The target was a GIY-YIG nuclease family protein from Bacillaceae.

Target sequence: MMKDVIEEQLYRLEILPLSNIKWKKFDLCLYSDSSNQEYLNAKKKIRECVPKGTSGVYILTNKEKVLYIGESEKNIHSRLRRHIDKIYVRTDSRSDFFKLKEHQGLLSIYYWSLPPNLVDKRKNIEALLTNALEPEYKKWDLKNQMDRLETAFSEIDQGFN

Starting minibinder sequence: QFTLDELITIYIELVIEGEESGVSPEFLEEFYEVVVDVEEDEDDEDDAIEEIEAIIAVLERELNQ

Computed backbone of the complex, before any changes:
Amino acid sequence: MMKDVIEEQLYRLEILPLSNIKWKKFDLCLYSDSSNQEYLNAKKKIRECVPKGTSGVYILTNKEKVLYIGESEKNIHSRLRRHIDKIYVRTDSRSDFFKLKEHQGLLSIYYWSLPPNLVDKRKNIEALLTNALEPEYKKWDLKNQMDRLETAFSEIDQGFN
Amino acid sequence: QFTLDELITIYIELVIEGEESGVSPEFLEEFYEVVVDVEEDEDDEDDAIEEIEAIIAVLERELNQ
Repeated sequence: MMKDVIEEQLYRLEILPLSNIKWKKFDLCLYSDSSNQEYLNAKKKIRECVPKGTSGVYILTNKEKVLYIGESEKNIHSRLRRHIDKIYVRTDSRSDFFKLKEHQGLLSIYYWSLPPNLVDKRKNIEALLTNALEPEYKKWDLKNQMDRLETAFSEIDQGFN
Repeated sequence: QFTLDELITIYIELVIEGEESGVSPEFLEEFYEVVVDVEEDEDDEDDAIEEIEAIIAVLERELNQ
């Protein structure tokens, strides 16, 4: 089983568990129907907890569920601020996942500031974590891609191009 | 589709209106954070535009209450 092998490797490399000292953690709370002050407080919390110019990998969780895993070469801080916007104000299709009630509220955010010699490996690290932790966003996105393919094949059968 | 300079102008006008209405100065702080990231080449301008648009939308909600 590929997941189990990858997860074991991440433990041997001391990347997992997320309680490892490599990971910094902070919490914030935000719903789509929160007050504007709560929105500003969430942005301020990110600014207080994540130094500017932090390169690395981050993980969004709700309670015990891993929601999303991402990376940035330059600035995890700005990527997290944009996730706040997806919860609160953005209405594009990618924001649909973050608008679901079970994906809002108390969020625990883990991030690992990569040393310079590992920054180029950030996408590989993110991919390994994605395979090991199976974030809910990946499951959701894959389902949407499969649904689009089924629609496309149905349209081809009916003469739609 | 506003450029970054146009959004800065729109935002400044809204902040002035907000000061007269007692709106939180923290909006300016968040706006500044976005602009500084672009100026320091730590963020992409297109992504910053999206974030400024979001901040403006939130500020407009505040001003229209």

Every structure and binding outcome described here was computed rather than measured.

The first mutation, I55T, was in binder helix 3, where isoleucine had only grazed the target's Y39 and K43. The variant outperformed the start in silico and became the working design. Threonine still brushed Y39, but the pose shifted. Binder F31 settled against target L40 and V34 against K43, while binder E30 left K43 and R47 and replaced E26 as the hydrogen-bond partner of target Q37. The benefit probably came from this reseating of helix 2.

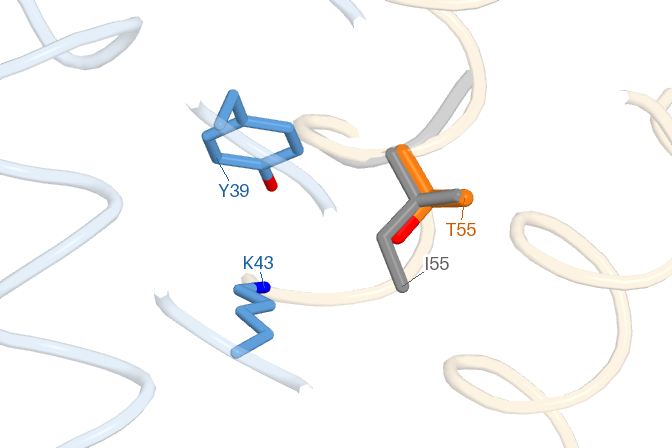
I55T beside target Y39 and K43, with the old side chain gray, the new one orange and target residues blue. Dashes in these pictures mark polar contacts in a single prediction; the text goes by what most predictions agree on, which may be fewer bonds.

E62R replaced a helix 3 glutamate that hydrogen-bonded to target N36. Computed binding went down sharply. Arginine made only glancing contact with N36, suggesting that the lost hydrogen bond mattered.

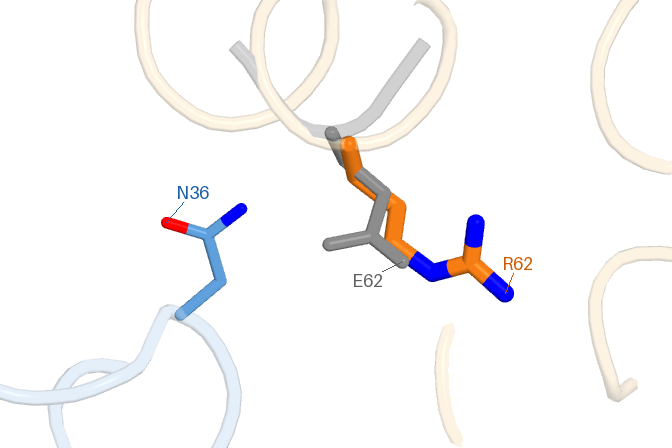
E62R with target N36.

D37P altered a helix 2 aspartate that formed salt bridges with target R47 and K52 and rested against R81. The variant ranked far worse. Proline held no lasting contact, the pose shifted, and binder E40 lost its salt bridge to target K52. Proline both removes the charge and tends to distort helices, so either effect could have been responsible.

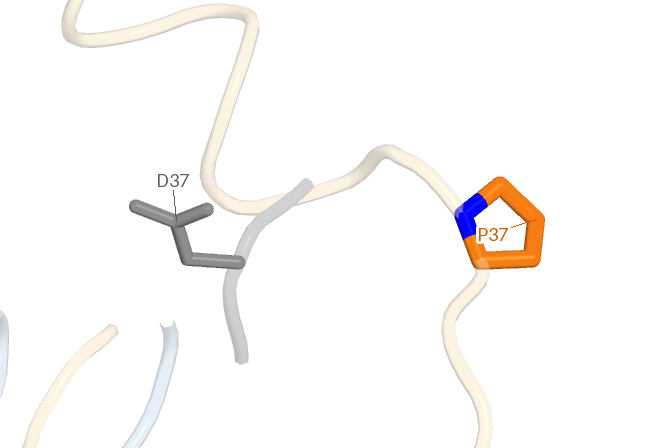
D37P, with the old binder laid onto the variant's pose and no target residue near enough to draw.

E40Q and E62I were made together. Binder E40, in helix 2, had paired with target K52, and E62 had hydrogen-bonded to target N36. The combination was predicted to impair binding severely. Q40 had no stable partner, and I62 lay against N36 with a side chain unable to hydrogen-bond. The cost could not be divided between the two losses.

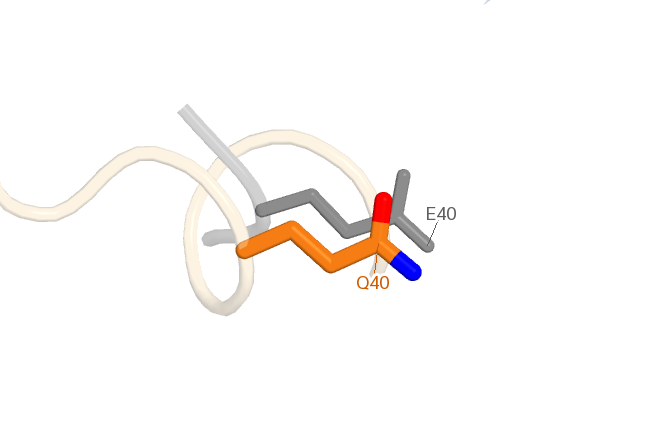
E40Q, with the old binder laid onto the variant's pose and no target residue near enough to draw.

F31P replaced the helix 2 phenylalanine that leaned on target L40. This variant underperformed badly in silico, and its placement on the target was uncertain. It probably suffered from losing a hydrophobic contact, from a disrupted helix, or both.

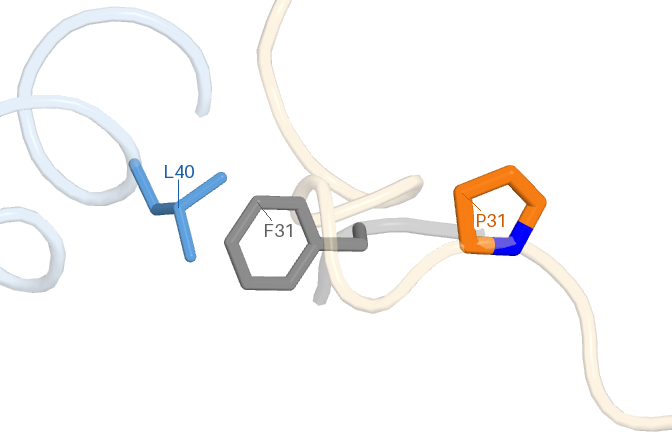
F31P laid onto the working design's pose, with target L40.

E51Q neutralized a helix 3 glutamate that formed salt bridges with target K43 and R81, despite lying near the like-charged D85. Computed binding fell steeply. Glutamine hydrogen-bonded to target R82 instead, and in the shifted pose binder F31 and V34 lost their contacts. Attraction to the basic residues apparently outweighed any repulsion from D85.

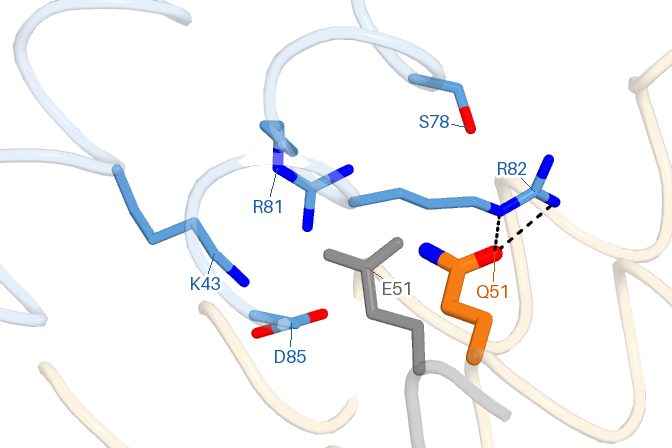
E51Q with target K43, S78, R81, R82 and D85.

E51D kept the charge that paired with target K43 and R81 but shortened the side chain. It ranked far worse than the working design. The binder adopted a different pose, with aspartate bridging to target R82 and K86. The original pairing therefore seemed to need glutamate's reach as well as its charge.

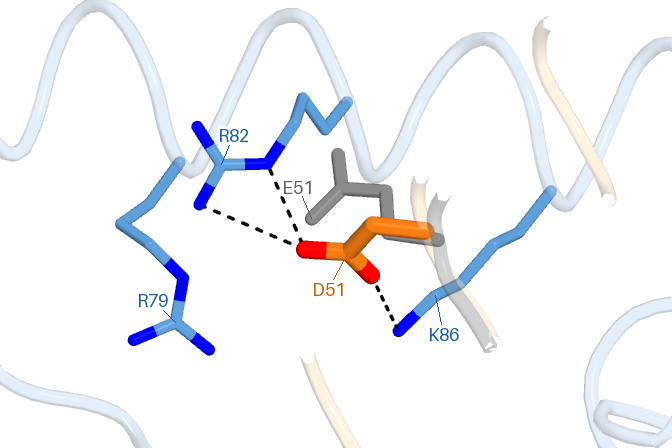
E51D with target R79, R82 and K86, the old binder laid onto the variant's pose.

E51L put a hydrophobic side chain in place of the same partner of target K43 and R81. Predicted binding dropped a long way, and no reliable pose emerged. Leucine offers nothing to balance those positive charges, which was the likely problem.

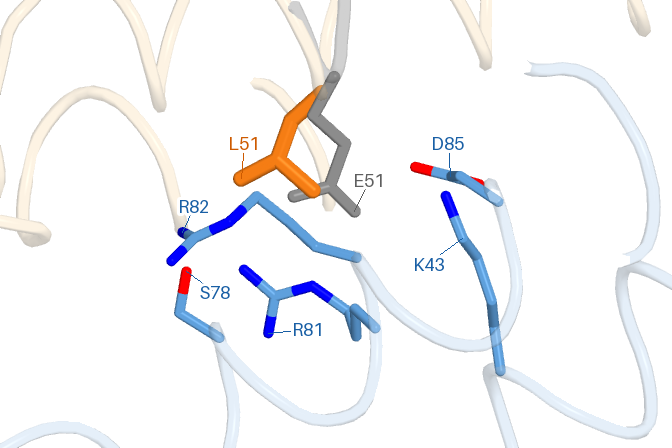
E51L with target K43, S78, R81, R82 and D85.

A54V enlarged a helix 3 alanine that sat against target D85 and V89. The variant ranked worse. Valine contacted target R82, D85 and T91, while the pose shifted and binder F31 and V34 came away from their partners. The branched side chain may have been too bulky for the original fit.

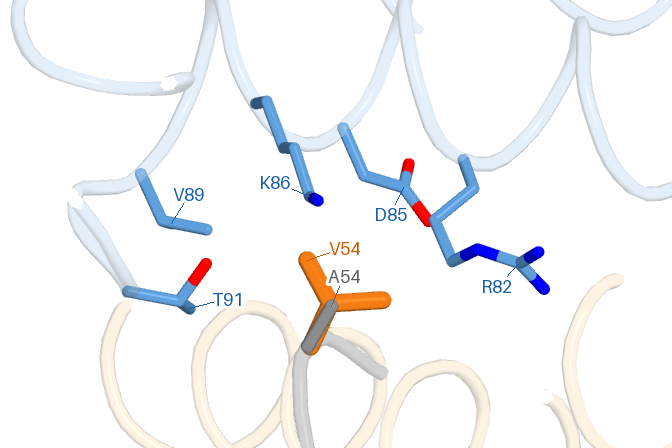
A54V with target R82, D85, K86, V89 and T91, the old binder laid onto the variant's pose.

V34G removed the helix 2 side chain that rested on target K43. The mutation was predicted to impair binding greatly, and the binder could not be placed with confidence. Glycine has no side chain to pack and makes helices more flexible, and both may have contributed.

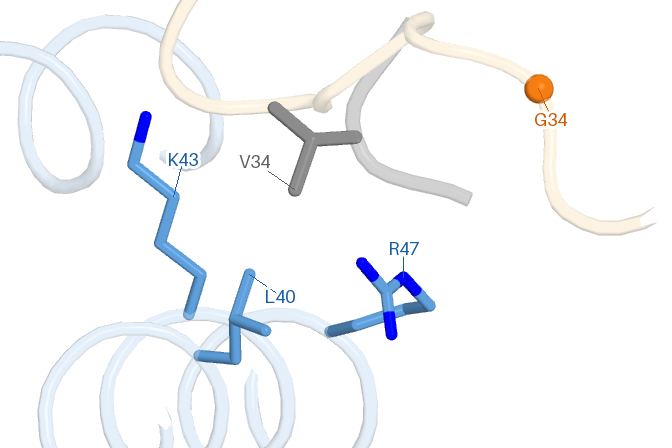
V34G laid onto the working design's pose, with target L40, K43 and R47.

E30Q took the charge off a helix 2 glutamate that hydrogen-bonded to target Q37 and lay against L40. Computed binding went up strongly, and the variant became the working design. Glutamine kept both contacts, and binder E33 gained a salt bridge to target R47. A neutral amide plausibly suited the hydrophobic L40 better than a carboxylate did, while still satisfying Q37.

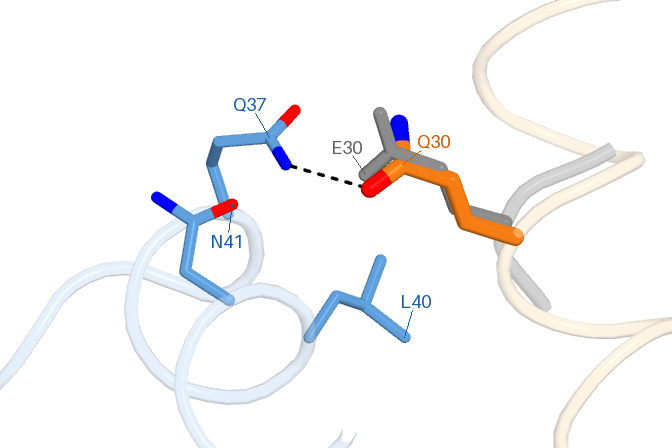
E30Q with target Q37, L40 and N41.

D37N was combined with Q65L. Binder D37 had formed salt bridges with target R47 and K52 and touched H77 and R81, whereas Q65, at the binder's C terminus, had only skimmed target N36. The pair underperformed by a wide margin in silico. Asparagine retained only R47, through a hydrogen bond, L65 had no consistent contact, and binder E33 lost its salt bridge. The missing charge at 37 was the likelier cause, although it was not tested alone.

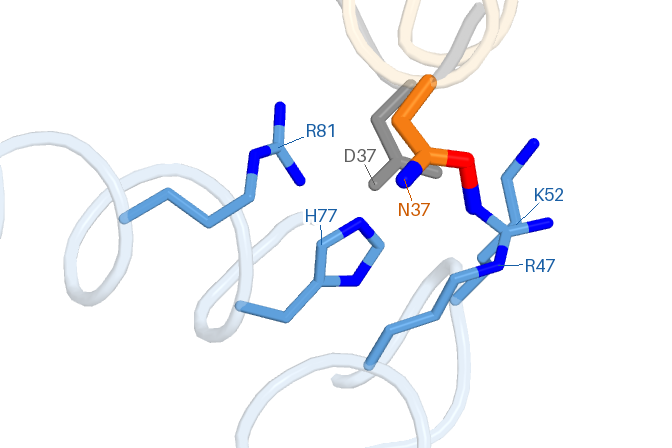
D37N with target R47, K52, H77 and R81.

E62D shortened the binder's hydrogen-bond partner for target N36. The variant ranked worse. Aspartate preserved that bond, and binder V58 added a backbone hydrogen bond to N36, so the contacts did not explain the decline.

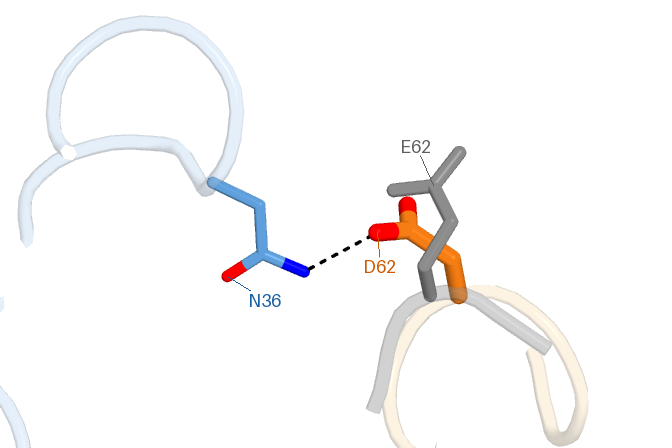
E62D with target N36.

E40D and E51K changed the binder glutamate paired with target K52 and the one paired with K43 and R81. Together they were predicted to impair binding heavily, leaving no trustworthy pose. A lysine facing basic residues would be expected to repel them, in keeping with the other substitutions at 51, but E40D's share remained unknown.

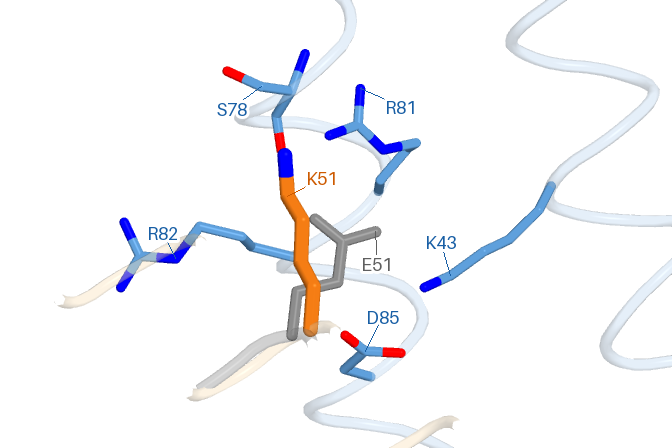
E51K laid onto the working design's pose, with target K43, S78, R81, R82 and D85.

D37Y and E51V removed the acids that paired with target R47 and K52 and with K43 and R81, respectively. Computed binding went far down. Tyrosine merely brushed K52, and valine made only faint contact with target R81, R82 and D85. Neither replaced the lost salt bridges, which probably accounted for the result.

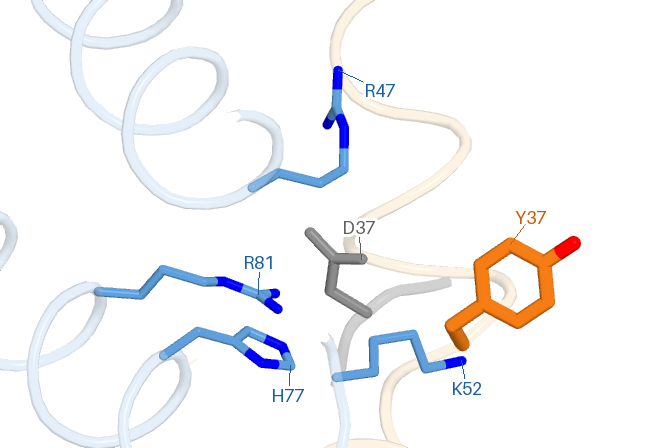
D37Y with target R47, K52, H77 and R81.

Q30R replaced the binder glutamine that hydrogen-bonded to target Q37 and touched L40. It ranked far worse. Arginine stayed against L40 but lost Q37 and lay against target K44, another positive residue. Taken with E30Q, this suggested that the site preferred a neutral polar side chain to either charge.

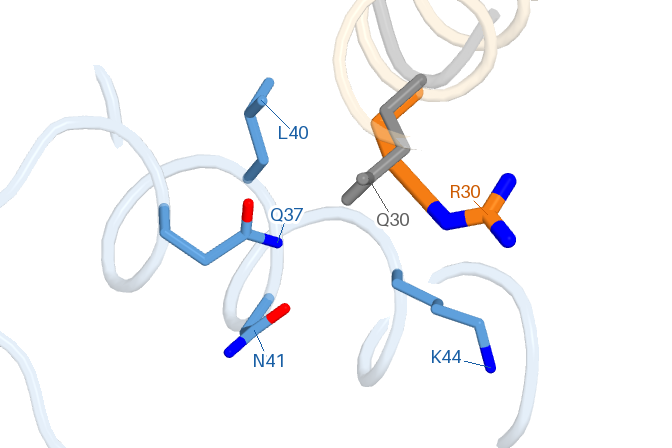
Q30R with target Q37, L40, N41 and K44.

R61D reversed the charge of a helix 3 arginine that hydrogen-bonded to target Y88. The variant underperformed in silico. Aspartate bonded to target N36 instead, binder E53 lost its salt bridge to target R90, and binder E50 moved from R90 toward T91 and the like-charged D92. These exchanges were apparently unfavorable overall.

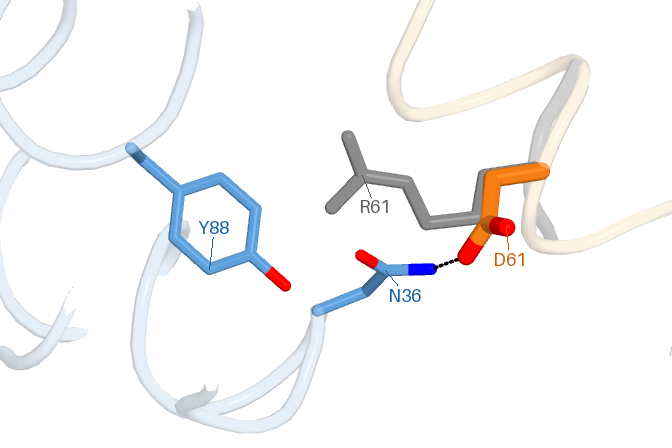
R61D with target N36 and Y88.

F31Y added a hydroxyl to the binder ring that lay on target L40. Predicted binding fell markedly, and the pose became uncertain. Since tyrosine is compatible with a helix, the extra size or polarity may have been the trouble, though no dependable contacts were available to check this.

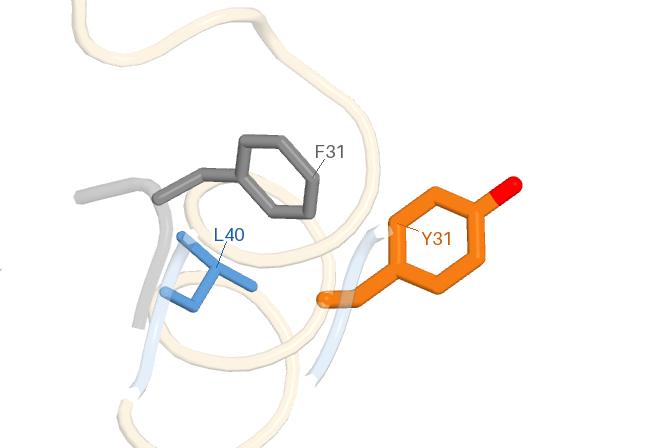
F31Y laid onto the working design's pose, with target L40.

D41T was paired with E50Y. In binder helix 2, D41 had hydrogen-bonded to target N75 and formed a salt bridge with R81; in helix 3, E50 had rested against target R90. The variant ranked better and became the working design. Threonine contacted K52 and hydrogen-bonded to R81 and, through the backbone, to N75. Tyrosine lay against R82 and R90, with a backbone hydrogen bond to R90 and a hydrogen bond to D92. In the binder's loop, E42 gained a salt bridge to target R81 and D43 one to K74. An aromatic ring suits arginine neighbors, and E42 may have compensated for the charge lost at 41, but neither mutation could be credited alone.

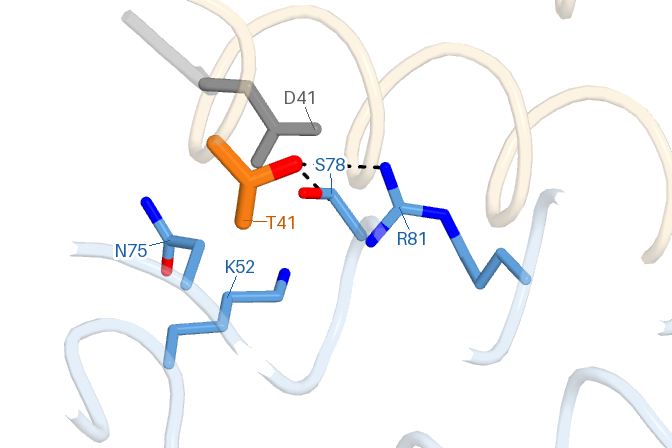
D41T with target K52, N75, S78 and R81.

This was the best design overall, carrying E30Q, D41T, E50Y and I55T. It ranked far better than the start, and its interface was predicted with confidence.

Final sequence: QFTLDELITIYIELVIEGEESGVSPEFLEQFYEVVVDVEETEDDEDDAIYEIEATIAVLERELNQ

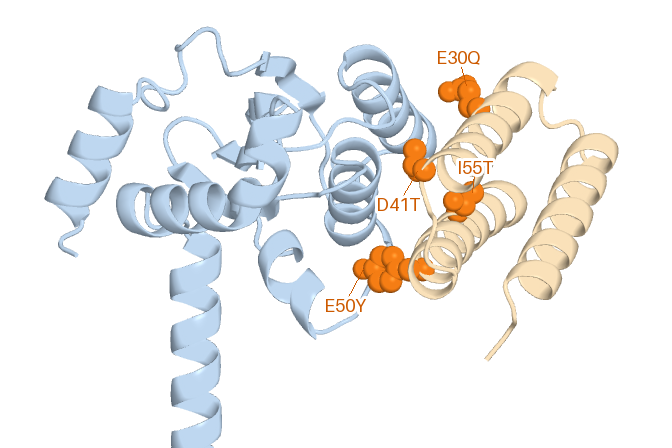
The whole final complex, with the target pale blue, the binder pale orange and side chains that differ from the start as orange spheres.

The predictions favored a binder that met this target's basic surface with well-placed acids on helices 2 and 3. Position 51 needed a full-length glutamate for target K43 and R81, and position 37 did best as aspartate beside target R47 and K52. Binder E33, E40, E42, D43, D47 and E53 extended that network in the final model.

Around target Q37, L40 and K43, the predictions favored uncharged binder residues: glutamine at 30, phenylalanine at 31 and valine at 34. Along helix 3 they preferred a small alanine at 54, threonine at 55, arginine at 61 and glutamate at 62 facing target N36, while the untested V58 sat against target N36, Y39, Y88 and V89. Threonine at 41 and tyrosine at 50 were favored as a pair. The changes to avoid, by these computations, were proline or glycine in the contacting stretch of helix 2, a charge at 30, extra bulk at 31 or 54, and any loss of the acids at 37, 51 and 62.